The starting design is a 69-residue minibinder that sits with its third strand paired against a strand of its target, a response regulator receiver protein from Cyclobacterium. All structures and binding effects described here are predicted by computation, and none has been measured.

Target sequence: MRYLKNNLLVLTDDDPDDCEFFLDTIETINIDIPIQVFNGGDQLMEYLTNINSKLPDIIFLDLNMPVKNGFECLKEIRSNERLKKICTIIFSTSYNNSDIELSYKLGANAYIQKPFNREEMQNILKNTLDTDWNDPCSALDKHNFVLHA

Starting binder: MRLTFEERARAFLREALAAERAGRSLREFRRDRDDPIVLYPRPRGSVIVEFPREGRFYFSREAVEELDR

A model of the two together, with the target as the first chain:
């Protein structure tokens, strides 16, 4: 993937089945990239705020997590000068408009409703990893903020 | 001179692969019984290294093969 310059993805999700589905999909589409997995927003933020940590190319961030939820993480990421440019994509089972709207207002790069279908998961992950999230021309406006398979 | 999480995970995996060459099963490899760093091989040849309080690190099949030479 030519746009993944740091050669690192992060997945933060407290649901082990969702984590497994994500990793299995990455394997089936033959993506050769290291992935760091956190099971909570507190682990994620501890990692990111450590000055010696390697910053990821993309954070896939679940919303509904105990202790520190995805909105809290997103606020902290966008408020930190070192972290604020990291591509951060909400990856949630929720499709309600208030969650989508808040994610957009807080500065997420995109919103993905977790697909249950394997083919949809493959397509959305392929397209997401092939996107140049640093290119202003490919930045999503509000009408394209929610990604579909 | 702290190692990053990735560097620690990679070092642990390299040690486990060396042990497998010497006859120890990769599936059973652990370093520490009281606070175990655990290695989970996956069916297609990728591997997860788990640090109980810090998270997990996934290595693709290609990355594992590179470390295994």
């Amino acid at each position: 993937m030519r746009y993944l310059k740091n050669n690192l993805l992060v997945l933060t999700d407290d649901d082990p089945d969702d984590c497994e589905f994500f990793l299995d999909t990455i394997e089936t589409i033959n993506i050769d990239i290291p992935i760091q997995v956190f099971n909570g927003g507190d682990q994620l933020m501890e990692y990111l705020t450590n000055i010696n940590s390697k910053l990821p190319d993309i954070i896939f961030l679940d919303l509904n997590m105990p202790v520190k939820n995805g909105f809290e993480c997103l606020k902290e990421i966008r408020s930190n000068e070192r972290l604020k440019k990291i591509c951060t994509i909400i990856f949630s089972t929720s499709y309600n408009n208030s969650d989508i709207e808040l994610s957009y207002k807080l500065g997420a790069n995109a919103y993905i409703q977790k697909p249950f279908n394997r083919e949809e998961m493959q397509n959305i992950l392929k397209n997401t990893l092939d996107t140049d999230w640093n290119d202003p021309c490919s930045a999503l406006d509000k009408h394209n903020f929610v990604l579909h398979a | 001179m702290r190692l990053t999480f990735e560097e620690r995970a990679r070092a642990f995996l390299r040690e486990a692969l060396a042990a497998e060459r010497a006859g120890r099963s990769l599936r059973e490899f652990r370093r520490d019984r009281d606070d175990p760093i655990v290695l989970y091989p996956r069916p297609r040849g990728s591997v997860i290294v788990e640090f109980p309080r810090e998270g997990r690190f996934y290595f693709s099949r290609e990355a594992v093969e590179e470390l295994d030479r």

Along the paired strands, binder R56 and Y58 make backbone hydrogen bonds with target V37 and I35. The Y58 ring rests on target L23, E27 and I35, while binder F57 covers target L8, P34 and Q36. From the binder's first helix, F5 touches target Q36 and E6 forms a salt bridge with target K54. Binder R42 pairs with target E20 and E27, and binder S46, R53 and S60 hydrogen-bond to target E27, Q43 and D32, respectively. Binder E62 lies near the similarly charged target D32.

Each trial makes replacements at binder positions in the reference, the best design so far, and is ranked against it.

What happens with I to P at position 48 in the second strand, plus F to Y at 57 and Y to L at 58 in the third? The design ranks far lower, with no reliable placement on the target. Proline lacks a backbone NH and may disrupt the binder's sheet, while leucine offers less surface than Y58 for target L23 and I35.

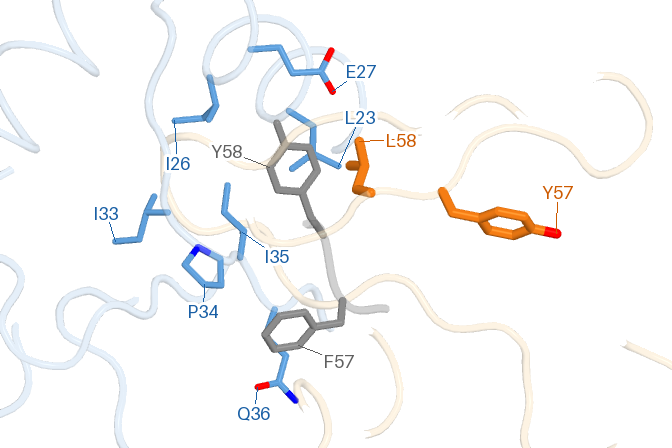
Y to L at 58 and F to Y at 57, overlaid on the earlier pose near target L23, P34 and I35, with old side chains gray, new ones orange and target residues blue. Only one of the repeated predictions is pictured each time, with dashes for its possible hydrogen bonds; the description keeps to bonds found in a majority of the models.

How does E to L at position 6 in the first helix fare with R to S at 56 in the third strand? This pair ranks far lower. Leucine cannot form the salt bridge to target K54, and serine has little to lay against target V37, but the pose is too uncertain to show whether either matters.

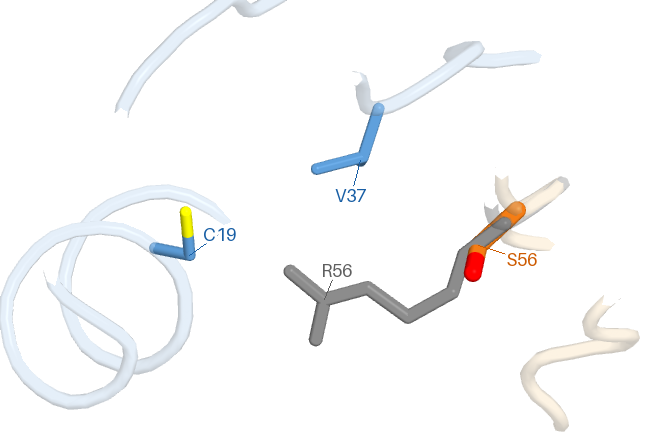
R to S at position 56, beside target C19 and V37.

What if two rings shrink, through F to L at position 5 and F to V at 57? The result ranks higher and becomes the reference. Binder L5 keeps target Q36 and also reaches F38, whereas binder V57 only grazes target I35 and Q36. Binder E6 now meets target P34. Less bulk may let the helix settle against the target, though neither replacement is tested alone.

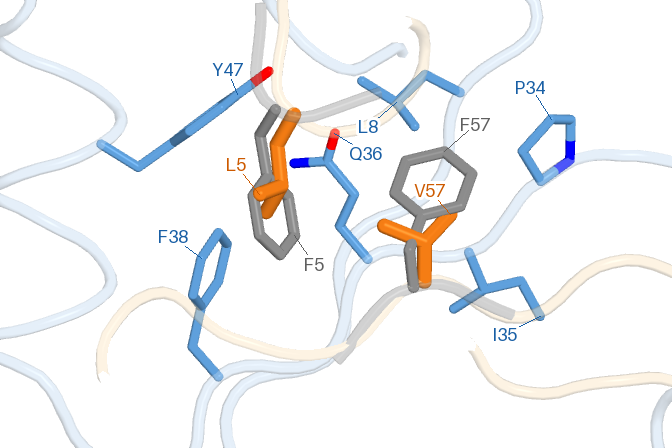
F to V at 57 and F to L at 5, with target P34, Q36 and F38.

What follows from R to P at position 56 and V to A at 57? The variant ranks far lower and cannot be placed with confidence. Binder R56 bonds to target V37 through its backbone, so proline plausibly disturbs the strand pairing. Alanine trims an already marginal contact.

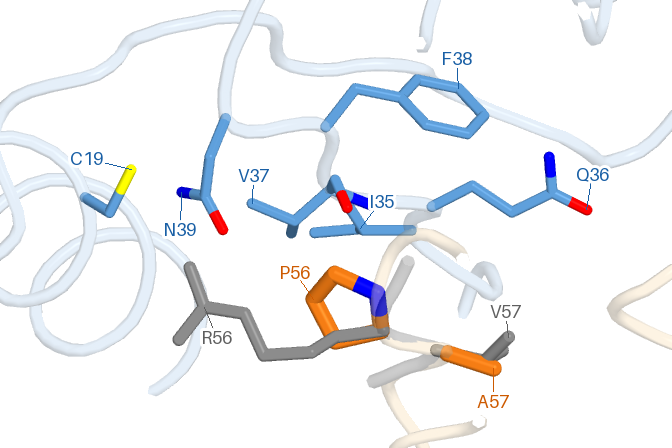
R to P at 56 and V to A at 57, overlaid on the earlier pose by target Q36 and V37.

Where does R to S at position 56 with Y to R at 58 rank? Far lower, and without a dependable pose. Serine can still pair through its backbone, but arginine brings a charge to where the tyrosine ring covers target L23 and I35, probably a poor match for those nonpolar residues.

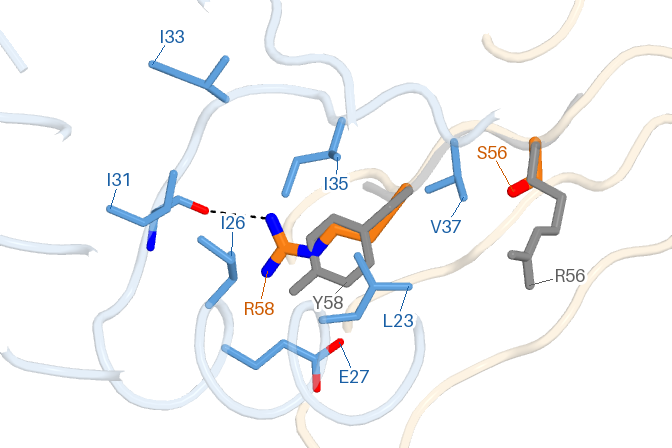
Y to R at 58 and R to S at 56, facing target L23, I35 and V37.

How about L to T at position 5, with R to Y at 53 in a loop? This ranks far lower, and its position on the target is unresolved. Threonine is shorter and less suited to a helix than leucine, so it may lose target Q36 and F38. The loop replacement could also unsettle the hydrogen bond to target Q43.

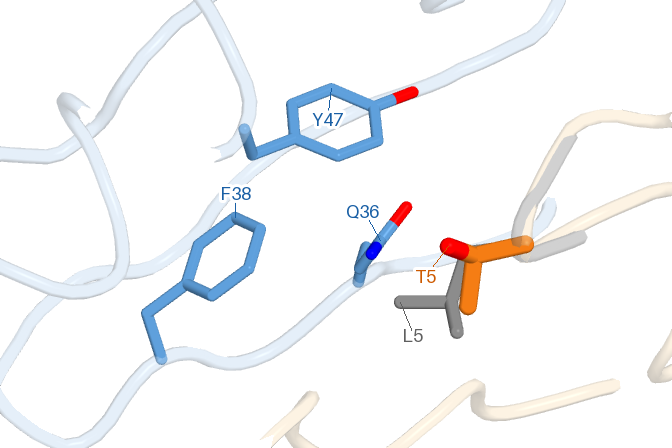
L to T at position 5, near target Q36, F38 and Y47.

What do E to Q at position 6 and R to M at 10 do in the first helix? Together they rank far lower. Binder Q6 still touches target P34 but has no salt bridge to K54, and binder M10 gives up a faint contact with target P34. A salt bridge from binder R44 to target E27 also disappears, so the cost may be spread across the interface.

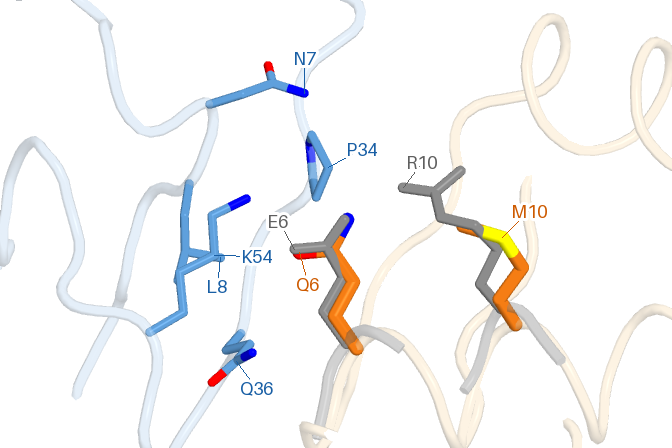
E to Q at 6 and R to M at 10, with target P34 and K54.

And R to M at position 10 with S to K at 46 in the second strand? The design again ranks far lower, with no clear binding arrangement. Lysine might seem a match for target E27, but binder S46 already hydrogen-bonds to that residue, and a long side chain may not fit.

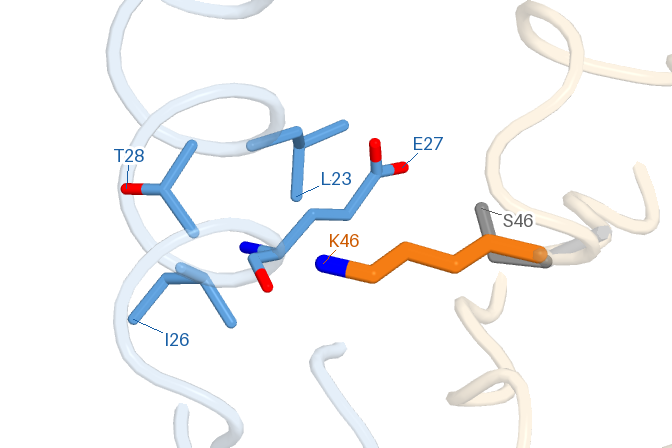
S to K at position 46, overlaid on the earlier pose near target L23 and E27.

What comes of T to S at position 4 and I to F at 37, both in loops, with R to L at 56? The trio ranks far lower and yields no trustworthy pose. In the reference, binder T4 only brushes target N52 and K54, and binder I37 makes no lasting contact. Position 56, against target V37, is the most direct suspect, although the loop replacements could affect folding.

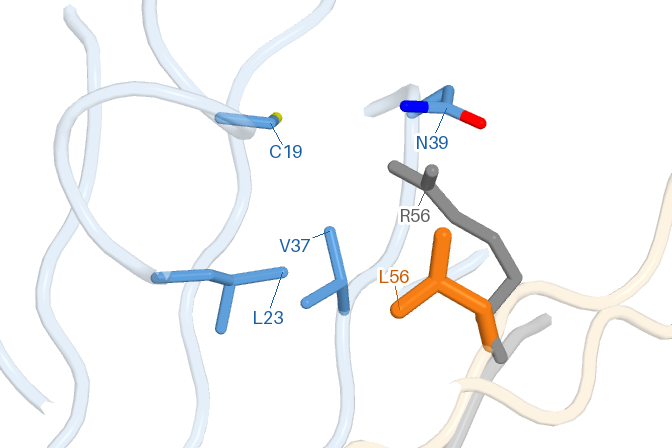
R to L at position 56, beside target V37 and N39.

What if two acids become amides, E to Q at position 6 and E to N at 62 in the second helix? This variant ranks lower. Binder N62 trades a likely repulsion from target D32 for a hydrogen bond, while binder Q6 again loses the salt bridge to target K54. Here the loss seems to outweigh the gain.

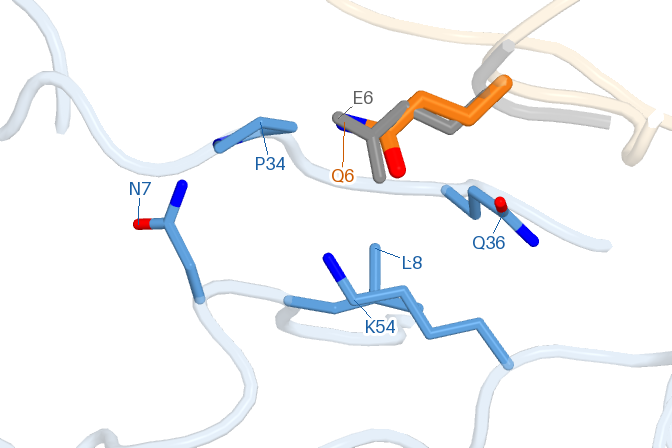
E to Q at position 6, near target P34 and K54.

How does the binder take R to S at position 53, R to E at 56 and S to R at 60, just past the third strand? It ranks far lower, with no settled placement. The original residues engage target Q43, V37 and D32, respectively, so much of the interface changes at once and the cause cannot be singled out.

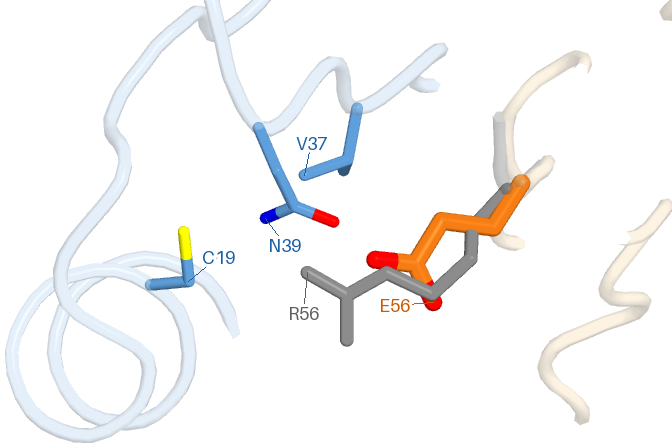
R to E at position 56, overlaid on the earlier pose by target V37 and N39.

What about T to S at position 4, L to F at 5 and R to L at 56? The combination ranks far lower and leaves the pose uncertain. Restoring phenylalanine may undo the fit of binder L5 against target F38, but the other two replacements also appeared together in an earlier poor result.

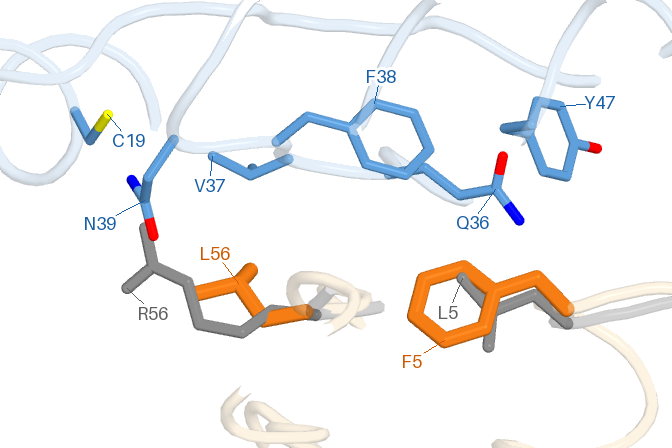
R to L at 56 and L to F at 5, with target Q36, V37 and F38.

Where do Y to R at position 58 and E to R at 62 leave the design? It ranks far lower, and no convincing complex emerges. A positive charge at 62 should suit target D32, so suspicion falls on removing the ring from target L23 and I35, as in the previous variant with arginine at 58.

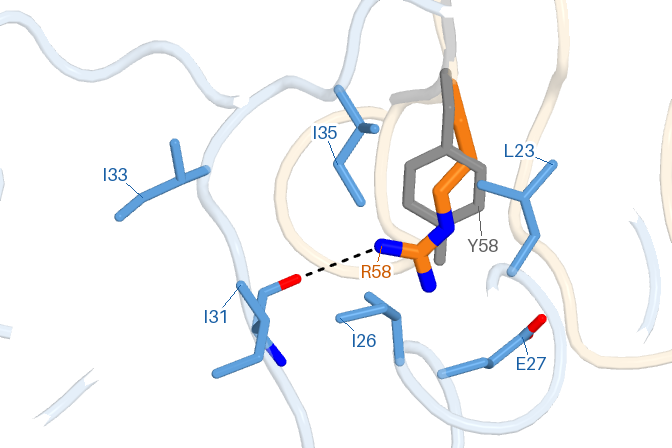
Y to R at position 58, among target L23, I26, E27 and I35.

What results from E to L at position 6, Y to R at 40 in the first strand, and R to S at 56? This design ranks far higher and is the new reference. Binder L6 gives up the salt bridge to target K54 but offers a nonpolar surface to target P34. Binder S56 keeps the backbone bond to target V37, and binder I48 now rests on target L23.

The same replacements at 6 and 56 ranked far lower in the starting design. The difference here is binder R40 together with the inherited L5 and V57, so context matters. R40 makes no steady contact with the target, and the contacts do not explain its role.

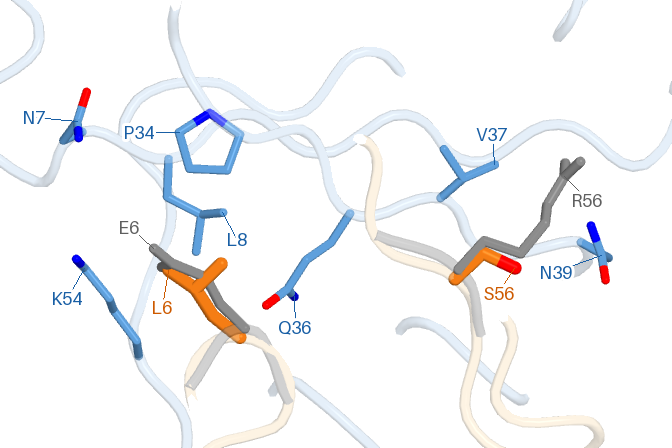
E to L at 6 and R to S at 56, with target P34, V37 and K54.

How do E to A at position 54 and G to N at 55, early in the third strand, compare? They rank far lower despite added contacts. Where the old residues only skim the target, binder A54 meets target N39 and binder N55 meets target F38. Binder R53 gains a salt bridge to target E46 and binder F59 reaches target P34, but binder I48 leaves target L23. Losing glycine's flexibility may strain the strand or tilt the binder.

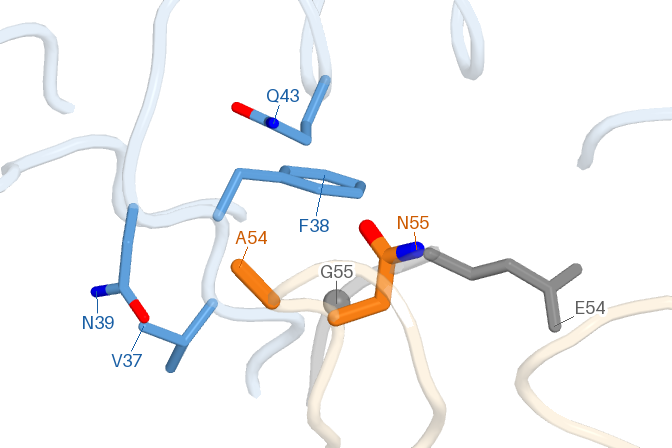
G to N at 55 and E to A at 54, near target F38, N39 and Q43.

What is the effect of R to P at position 2, near the binder's N terminus, with E to R at 62? The pair ranks higher, and both replacements enter the reference. Binder P2 touches target N52, where arginine had no stable contact. Binder R62 turns a like-charge encounter with target D32 into a salt bridge, and binder L6 now also lies against target K54. Charge pairing is a plausible reason, though proline may share the credit.

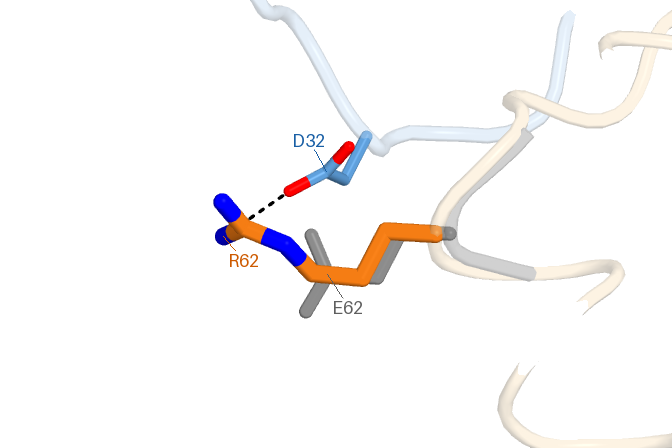
E to R at position 62, beside target D32.

What happens with A to R at position 22 in the first helix and L to F at 26 in the following loop? The ranking is essentially unchanged, so the reference stays. Neither position engages the target before or after, which probably explains the indifference.

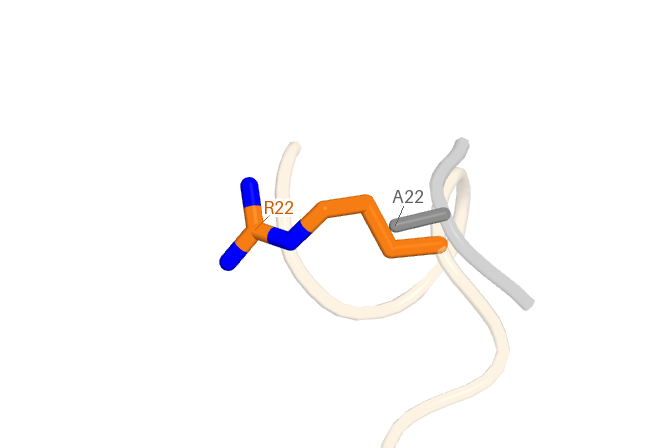
A to R at position 22, with no target residue close enough to draw.

And R to A at position 21 in that helix, with L to F at 26 and R to D at 30 in the loop? This ranks about level with the reference and is not kept. These residues also stay clear of the target, and the region appears to tolerate changes in size and charge.

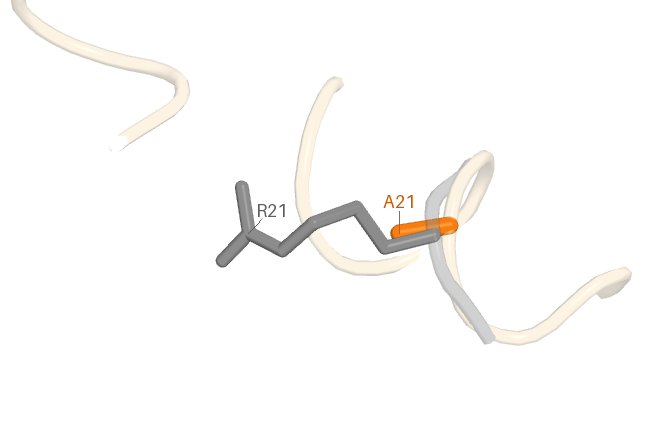
R to A at position 21, with no target residue nearby.

What if bulk moves along the third strand, with V to W at position 57 and Y to V at 58? The variant ranks far lower. Binder W57 covers target L8, P34 and Q36, but binder L5 loses target Q36 and F38, and binder P2 loses target N52, as though the large ring wedges the helix away. Binder V58 keeps the backbone bond to target I35 and still touches target L23, yet its side chain no longer reaches target I26, E27 or I35.

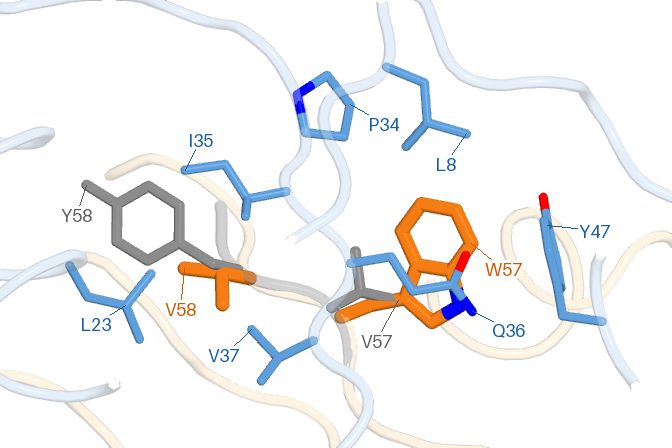
Y to V at 58 and V to W at 57, with target L8, L23, P34 and I35.

The best design overall ranks far higher than the start and has a confidently predicted interface. It carries R to P at position 2, F to L at 5, E to L at 6, Y to R at 40, R to S at 56, F to V at 57 and E to R at 62.

Final binder: MPLTLLERARAFLREALAAERAGRSLREFRRDRDDPIVLRPRPRGSVIVEFPREGSVYFSRRAVEELDR

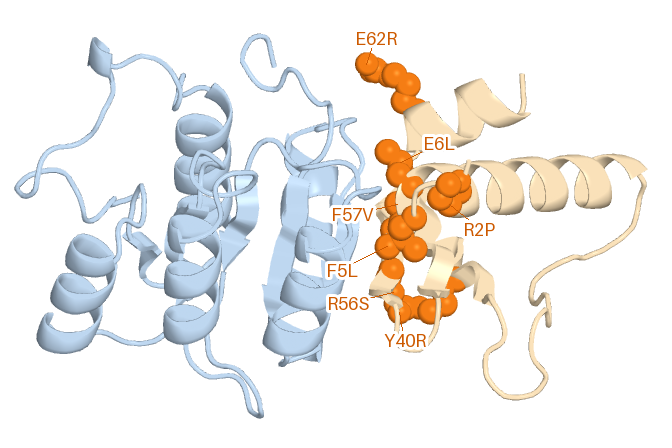
The whole final complex, with the target pale blue, the binder pale orange and side chains that differ from the start as orange spheres.

For this target, the predictions favor a binder strand whose backbone pairs with target V37 and I35 through positions 56 and 58. Serine can suffice at 56 in a suitable context, while 58 appears to need a broad ring such as tyrosine to span target L23, I26, E27 and I35. Nonpolar side chains surround this core: binder I48 on target L23, binder L6 and F59 on target P34, and binder L5 on target Q36 and F38, accompanied by a compact valine at 57.

Around the edges, the favored design answers the target's acids with arginine at 42 for target E20, D24 and E27, and at 62 for target D32. Small serines at 46 and 60 hydrogen-bond to target E27 and D32, while binder P2 and R53 reach target N52 and Q43. Because the replacements came in groups, the cautions are inferences: the predictions argue against proline within the strands, large rings at 5 and 57, removing the ring at 58, and reshaping positions 54 and 55 for extra contacts at the expense of existing packing.